# Side-chain replacements in an antibody Fv against a bacterial mRNA interferase

Target, a bacterial mRNA interferase: MRGSLVTIAMQGDFGKPRPALIIQANQFSEHTSVTVLPITSTLVPAPLLRITLQPDSKNGLQKTSQVMIDKIMTVRCEKVSTAFGSIHADKMVEIERCLAVFLGIVK

Starting Fv (chains H: and L:, each numbered sequentially; target residues carry no prefix): VH: QVQLVQSGAEVKKPGSSVKVSCKASGGTSEVYTMSWVRQAPGQGLEYLGEVLLFPLMLNYNKKFKGRVTITADKSTSTAYMELSSLRSEDTAVYYCARSDLKGGDNDYGMEYWGQGTMVTVSS VL: DVVMTQSPLSLPVTLGQPASISCRSSQSLVDDDGDSYLNWFQQRPGQSPRRLIYKANNRASGVPDRFSGSGSGTDFTLKISRVEAEDVGVYYCMQSYSKTPTFGQGTKLEIK

The predicted pose of the binder on its target:
Amino acid sequence: MRGSLVTIAMQGDFGKPRPALIIQANQFSEHTSVTVLPITSTLVPAPLLRITLQPDSKNGLQKTSQVMIDKIMTVRCEKVSTAFGSIHADKMVEIERCLAVFLGIVK
Amino acid sequence: QVQLVQSGAEVKKPGSSVKVSCKASGGTSEVYTMSWVRQAPGQGLEYLGEVLLFPLMLNYNKKFKGRVTITADKSTSTAYMELSSLRSEDTAVYYCARSDLKGGDNDYGMEYWGQGTMVTVSS
Amino acid sequence: DVVMTQSPLSLPVTLGQPASISCRSSQSLVDDDGDSYLNWFQQRPGQSPRRLIYKANNRASGVPDRFSGSGSGTDFTLKISRVEAEDVGVYYCMQSYSKTPTFGQGTKLEIK
């Protein structure tokens, strides 16, 4: 579900599990894969490419974390855990705006 | 606090197999890894493989290709490591280690360790 | 496999003095996001390993603040600001960057 925070089992270069935000629209929820933004606890000052999330009970994060706008990835549904939390609506709007800028949809 | 309790010491003959269990208690995470590491007497630490629970994923050290089988039973919170075709060089203490994957903390280190299981392979 | 090399292999230290252990990897442990996947473990005599440091410089839960990790890429250091009697044991670094984690040879810390 779009806005869910999940753990993904990665295969590529690293192969280690990590947290991610589901950004795929719910109308595509029957797809065999899901599109996500990975999340890191290694903080960098890059406000258009890294969106900071503070831990709270809704998002289920344990540490101050950043959503990585420039690291969009698609993983198979069987590589995705149940959600440990969900993102606040105001943060999702901020992420959507940054995605649109990064993808060149808006100027 | 996660606590890992392993099965007891074993004495085995060359060519046989050993299966070591690791039972977890106290964990709150639904997503975690269980890794297996061994230590020969007076020697360092060596990774054998791991299982990720949920989703289920396995990884093996290629050095042991075909000899190590890792399984898990989520209903009993128990992981198993089986080492086949035993040799005298396999004499070691075998450890399980667990990392709970927590939101926002991409930690892949072996956070919790079992007490170890001595496996002795002798003729 | 990524080769992990520790130095020194034996470290006699006077109580209350600092200690420093070096770890070098045969390849970079930094991923595209800047995380260094280097861990430090302590193994006291007759005990299982205990994690001290993860991601190069993050102290594990319950680890005293006299332990600190530093470094990035291929060169890493574990420091103990003031050695206590309970710090006797063997210290291992481990890379968790590759699919097959590998450990250093160990550094035996003793009180002289």

Every structure and binding effect described here was computed, not measured.

## Trial 1: H:F54Y, H:P55Y, H:G103L, H:N106M

Carrying these four replacements, the Fv was predicted to bind worse than the starting design, which remained the incumbent. Originally, H:F54 lay against S81, H:P55 against E78 and K79, and H:N106 against P19, while H:G103 shared a backbone hydrogen bond with Q62. The variant could not be placed reliably, leaving the cause open.

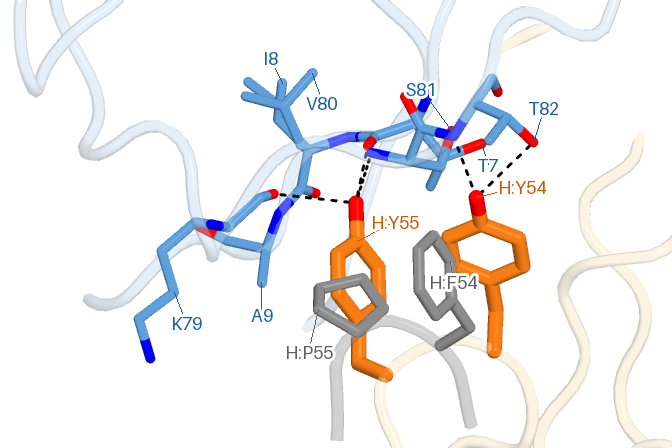
H:P55Y and H:F54Y near K79, V80 and S81, with old side chains gray, new ones orange and target residues blue. These views use one predicted model apiece and draw its polar contacts as dashes; the description keeps to bonds found in a majority of the models.

## Trial 2: H:L101N, H:G103S, H:Y108D, L:Y54Q

There was reason to expect weaker binding from this set. H:L101 and H:Y108 had both rested on P17, and the tyrosine also met K16 and hydrogen-bonded to the P17 backbone. No dependable pose emerged, but polar replacements may have covered the proline's nonpolar ring less well.

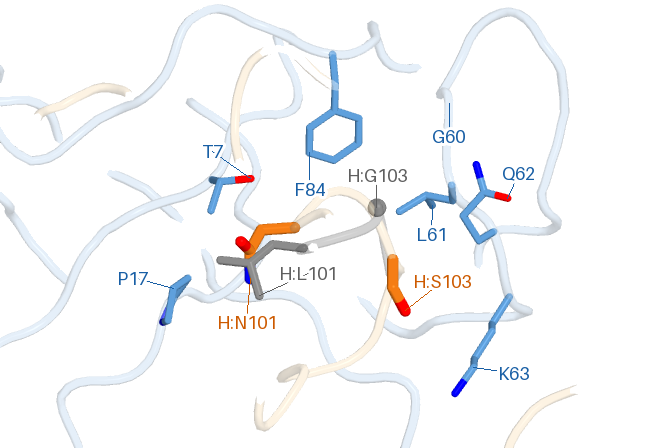
H:G103S and H:L101N with target P17 and Q62.

## Trial 3: H:G103Y, H:G104N, L:Y54F, L:P101R

With these replacements, the complex was predicted to form less readily. Both glycines had hydrogen-bonded through their backbones, H:G103 to Q62 and H:G104 to S41 and S65, whereas the light-chain residues only grazed the target. Added side chains may have reshaped CDR-H3, though the model was too uncertain to show it.

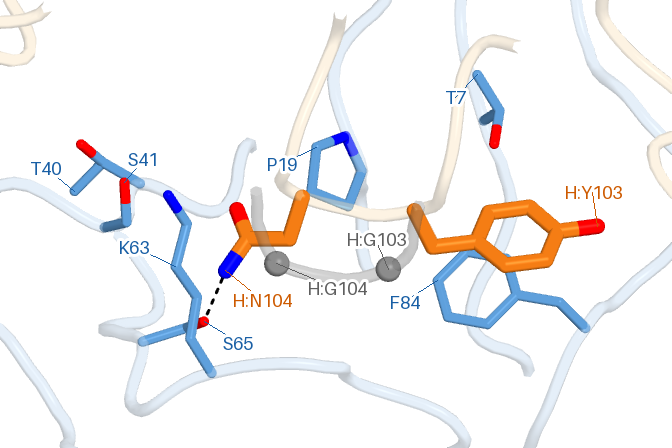
H:G104N and H:G103Y with target S41, K63 and S65.

## Trial 4: H:L101R, H:Y108F, L:Y37L, L:P101H

Once these replacements were present, the Fv's modelled hold loosened. Two partners of P17 changed together: H:L101 became charged and H:Y108 lost its hydroxyl. Either could have mattered, but without a trustworthy pose the light-chain replacements could not be excluded.

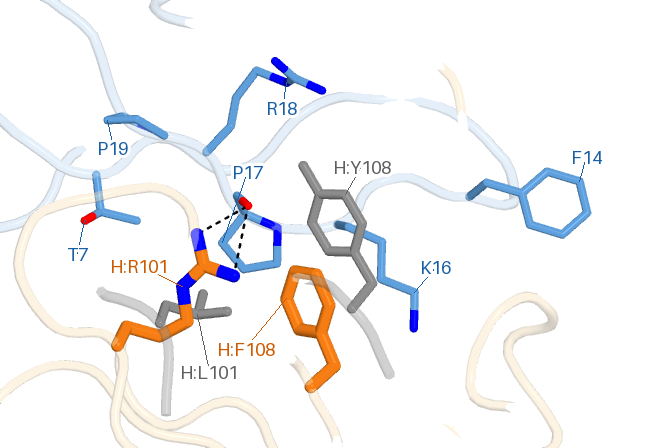
H:Y108F and H:L101R with target K16 and P17.

## Trial 5: H:G104A, H:D105S

Placed in the incumbent, this pair shifted predicted binding unfavorably. Serine could not keep the salt bridge from H:D105 to K63, and alanine may have disturbed the backbone bonds from H:G104 to S41 and S65. The new contacts could not be determined.

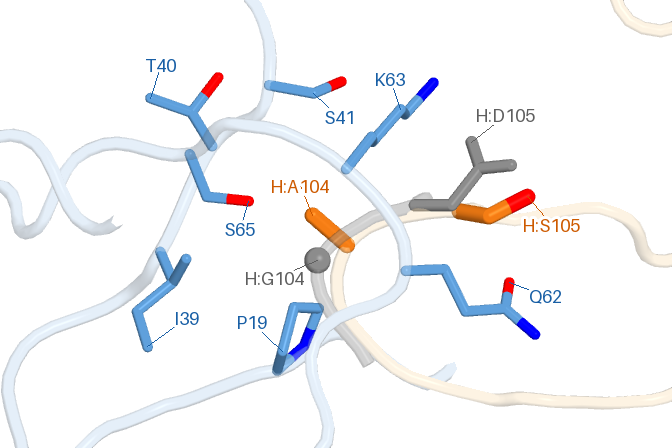
H:G104A and H:D105S with target S41, K63 and S65.

## Trial 6: H:N106M, L:S98E

Carrying this pair, the Fv was computed to bind worse than the incumbent. H:N106 had leaned on P19, and L:S98 had brushed K16. H:N106M had now appeared in two weaker variants, but never alone, and neither gave a pose firm enough to explain the loss.

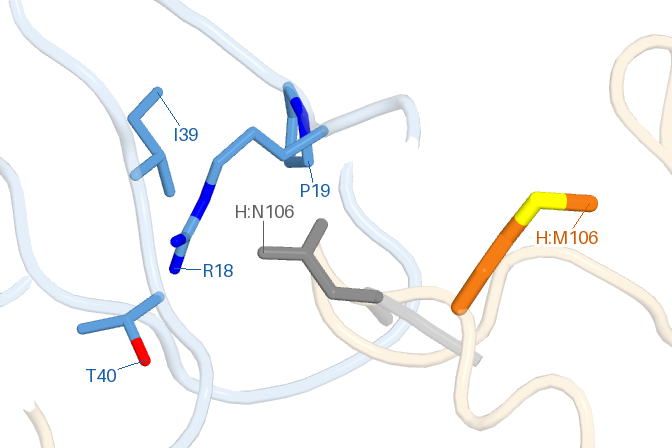
H:N106M with target R18, P19, I39 and T40.

## Trial 7: H:L101V, H:G103W, H:D105E, L:S98D

These replacements were expected to weaken binding. Valine offered less reach toward P17, glutamate lengthened the acid paired with K63, and tryptophan put a large ring where glycine had bonded to Q62. Crowding in CDR-H3 was plausible, but the bound arrangement stayed unresolved.

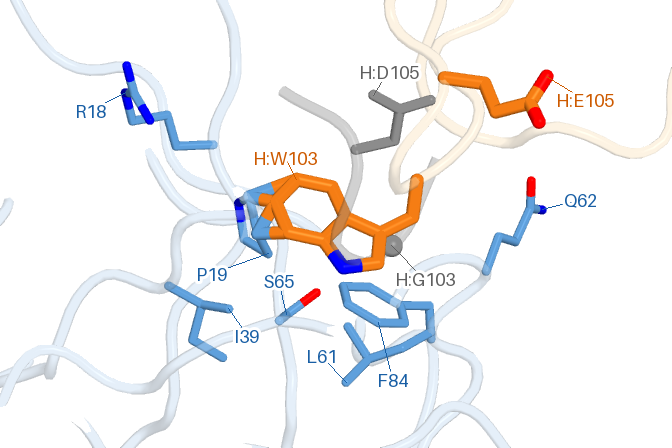
H:G103W and H:D105E with target P19, L61 and Q62.

## Trial 8: H:M57R, H:N106Q, H:Y108D, L:S96L

After these replacements, the complex was predicted to form about as readily as before. The three heavy-chain positions traded their packing on A9, P19, K16 and P17 for glancing contacts. Meanwhile L:L96 settled against K16 and L:K99 against F14, which may have compensated. The starting design stayed the incumbent.

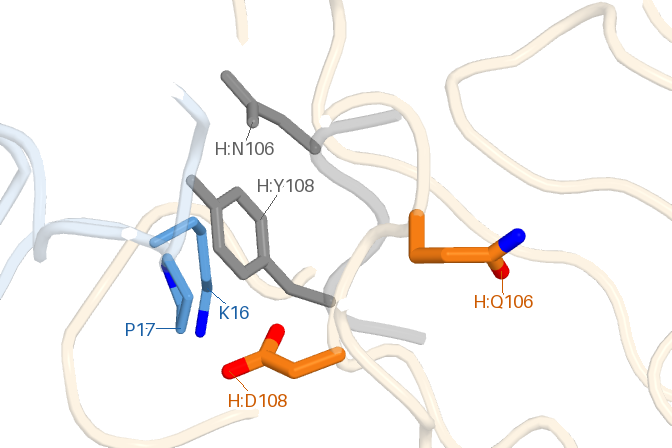
H:N106Q and H:Y108D with target K16 and P17, the old binder overlaid on the new pose.

## Trial 9: H:F54Y, L:Y37I

With this pair present, the modelled hold stayed about the same, and neither replacement was kept. H:Y54 rested on S81 as phenylalanine had, suggesting that the hydroxyl added little. Neither L:Y37 nor L:I37 made lasting contact with the target.

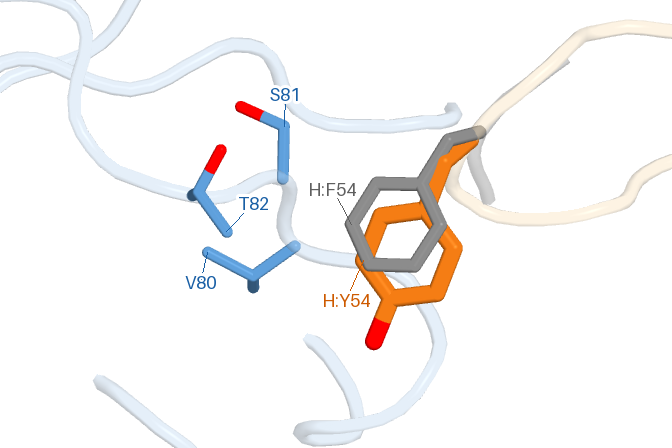
H:F54Y with target V80, S81 and T82.

## Trial 10: H:P55A, H:M57Q

Placed in the incumbent, this pair produced a large favorable shift in predicted binding, and the variant became the new incumbent. H:M57 had simply lain against A9, whereas H:Q57 hydrogen-bonded to Q11 and the M10 backbone. An amide probably suited this loop's polar groups better than a thioether.

H:A55 kept the K79 contact but gave up E78. The pose shifted, bringing H:F54 onto K79 and V80 and H:D105 onto Q62, while the L:D33 salt bridge to R18 and the L:D35 hydrogen bond to T42 disappeared. The two replacements' contributions could not be separated.

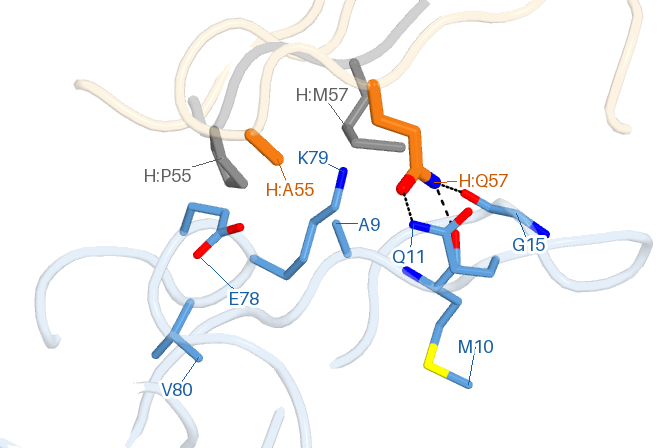
H:M57Q and H:P55A with target A9, M10, Q11, E78 and K79.

## Trial 11: H:L101Y, H:K102I

Carrying these two replacements, the Fv was predicted to bind better than the incumbent, and both were retained. H:Y101 preserved the P17 contact, plausibly because aromatic rings sit well against proline. H:I102 fitted against Q62, which lysine had only skimmed in the incumbent. Elsewhere, H:E30 gained contact with S81 and a hydrogen bond to the T82 backbone.

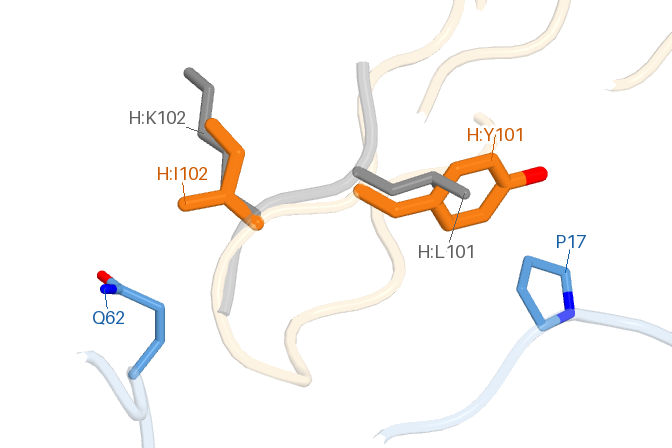
H:L101Y and H:K102I with target P17 and Q62.

## Trial 12: H:E30D, L:K99D

There was reason to expect neither stronger nor weaker binding from this pair, so the incumbent stood. The shorter H:D30 no longer reached S81 or T82, and L:D99 lacked the lysine's hydrogen bond to the F14 backbone. Bonds from H:Q57 to M10 and H:G103 to Q62 also went. New hydrogen bonds from L:D32 to T42 and L:D33 to S41 may have offset these losses.

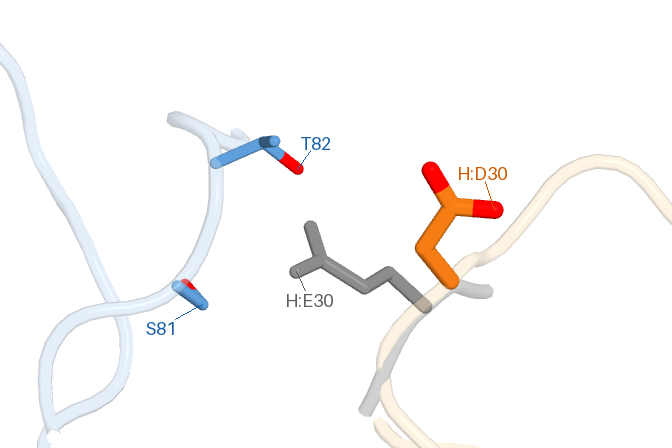
H:E30D with target S81 and T82.

## Trial 13: H:N106D, H:Y108G

With these replacements, the complex was predicted to form less readily, and both were dropped. H:Y108 had lain against K16 and H:N106 had grazed P17, but neither successor held a contact. The H:Q57 bond to M10 and a salt bridge from L:D33 to K63 were lost too, apparently outweighing new contacts with A9 and K79.

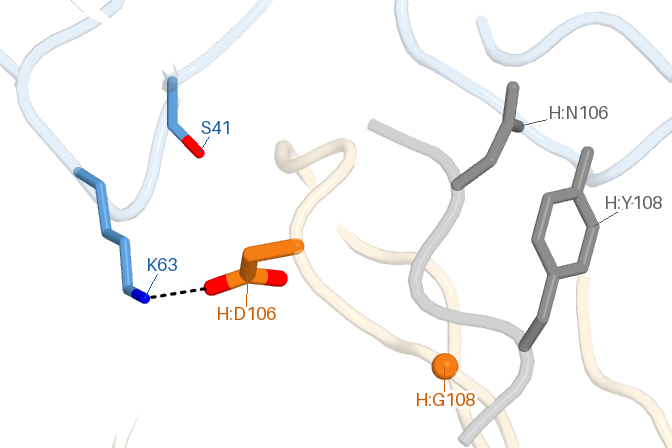
H:N106D and H:Y108G with target S41 and K63, the old binder overlaid on the new pose.

## Trial 14: H:Y101M, H:G104E, H:D105W, L:D32H

Once this set was present, the computed hold loosened, and the incumbent stayed. H:M101 still met P17, H:E104 met Q62, and L:H32 engaged S41 and L43 instead of T42. H:W105 spread across R18, P19, I39, T40, S41 and K63, but could not form the aspartate's salt bridge. Broader contact seemingly did not repay that loss and the lost packing of H:I102 on Q62 and H:E30 on S81.

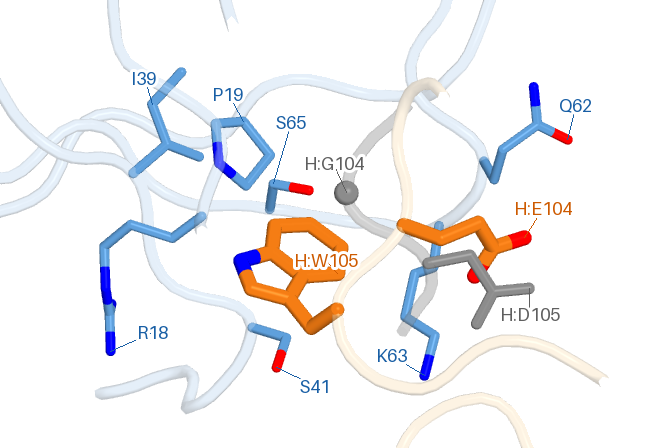
H:D105W and H:G104E with target P19, S41, Q62 and K63.

## Trial 15: H:L58I, H:S99T, H:D105Q, L:Y97V

Placed in the incumbent, these replacements shifted predicted binding favorably, and all four were kept. H:D105 had touched Q62 and formed a salt bridge with K63. H:Q105 instead lay against P19 and L61 and hydrogen-bonded to S65 and the backbones of Q62 and K63. A longer amide, able both to donate and to accept hydrogen bonds, may have suited this site, though it was never tested alone.

Neither H:I58 nor H:T99 made lasting target contact. L:V97 lost the tyrosine's backbone bond to K16, H:Y108 its packing on K16, and H:G103 its bond to Q62.

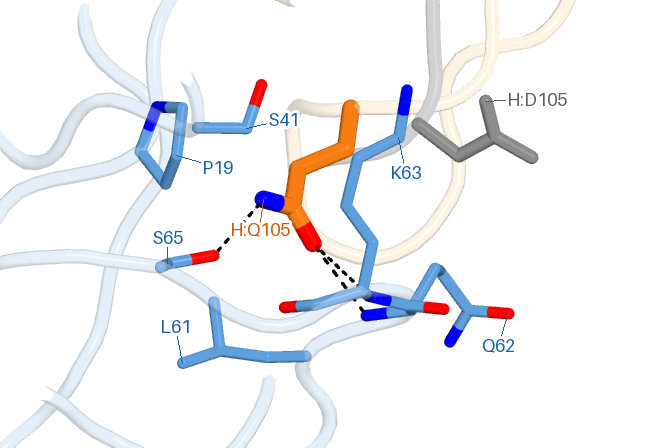
H:D105Q with target P19, L61, Q62, K63 and S65.

## The resulting design

The best design carried H:P55A, H:M57Q, H:L58I, H:S99T, H:L101Y, H:K102I, H:D105Q and L:Y97V, and was predicted to bind far better than the start.

Final Fv: VH: QVQLVQSGAEVKKPGSSVKVSCKASGGTSEVYTMSWVRQAPGQGLEYLGEVLLFALQINYNKKFKGRVTITADKSTSTAYMELSSLRSEDTAVYYCARTDYIGGQNDYGMEYWGQGTMVTVSS VL: DVVMTQSPLSLPVTLGQPASISCRSSQSLVDDDGDSYLNWFQQRPGQSPRRLIYKANNRASGVPDRFSGSGSGTDFTLKISRVEAEDVGVYYCMQSVSKTPTFGQGTKLEIK

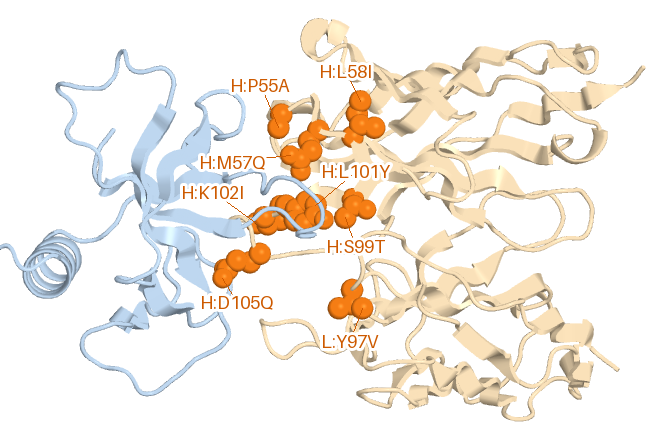
The final complex, with the target pale blue, the binder pale orange and the replaced side chains as orange spheres.

## What the predictions favored

The predictions favored glutamines that could hydrogen-bond to the backbone of target loops: H:Q57 at M10, and H:Q105 at Q62 and K63. They also favored nonpolar or aromatic cover over P17 from H:V31, H:L52 and H:Y101, with the branched H:I102 against Q62. The aromatic H:F54 and small H:A55 met the stretch from K79 to S81.

At the edges, L:D33 and L:D35 supplied acidic partners for K63. H:E30 reached T82, although one variant lost that contact at no net predicted cost.

The models disfavored every set that replaced H:G103 or H:G104, as well as sets putting serine, glutamate or tryptophan at H:105, or methionine or aspartate at H:106. Losing the H:Y108 ring was tolerated only in the variant where L:L96 covered K16. Because replacements always came in groups, these preferences remained inferences from combinations.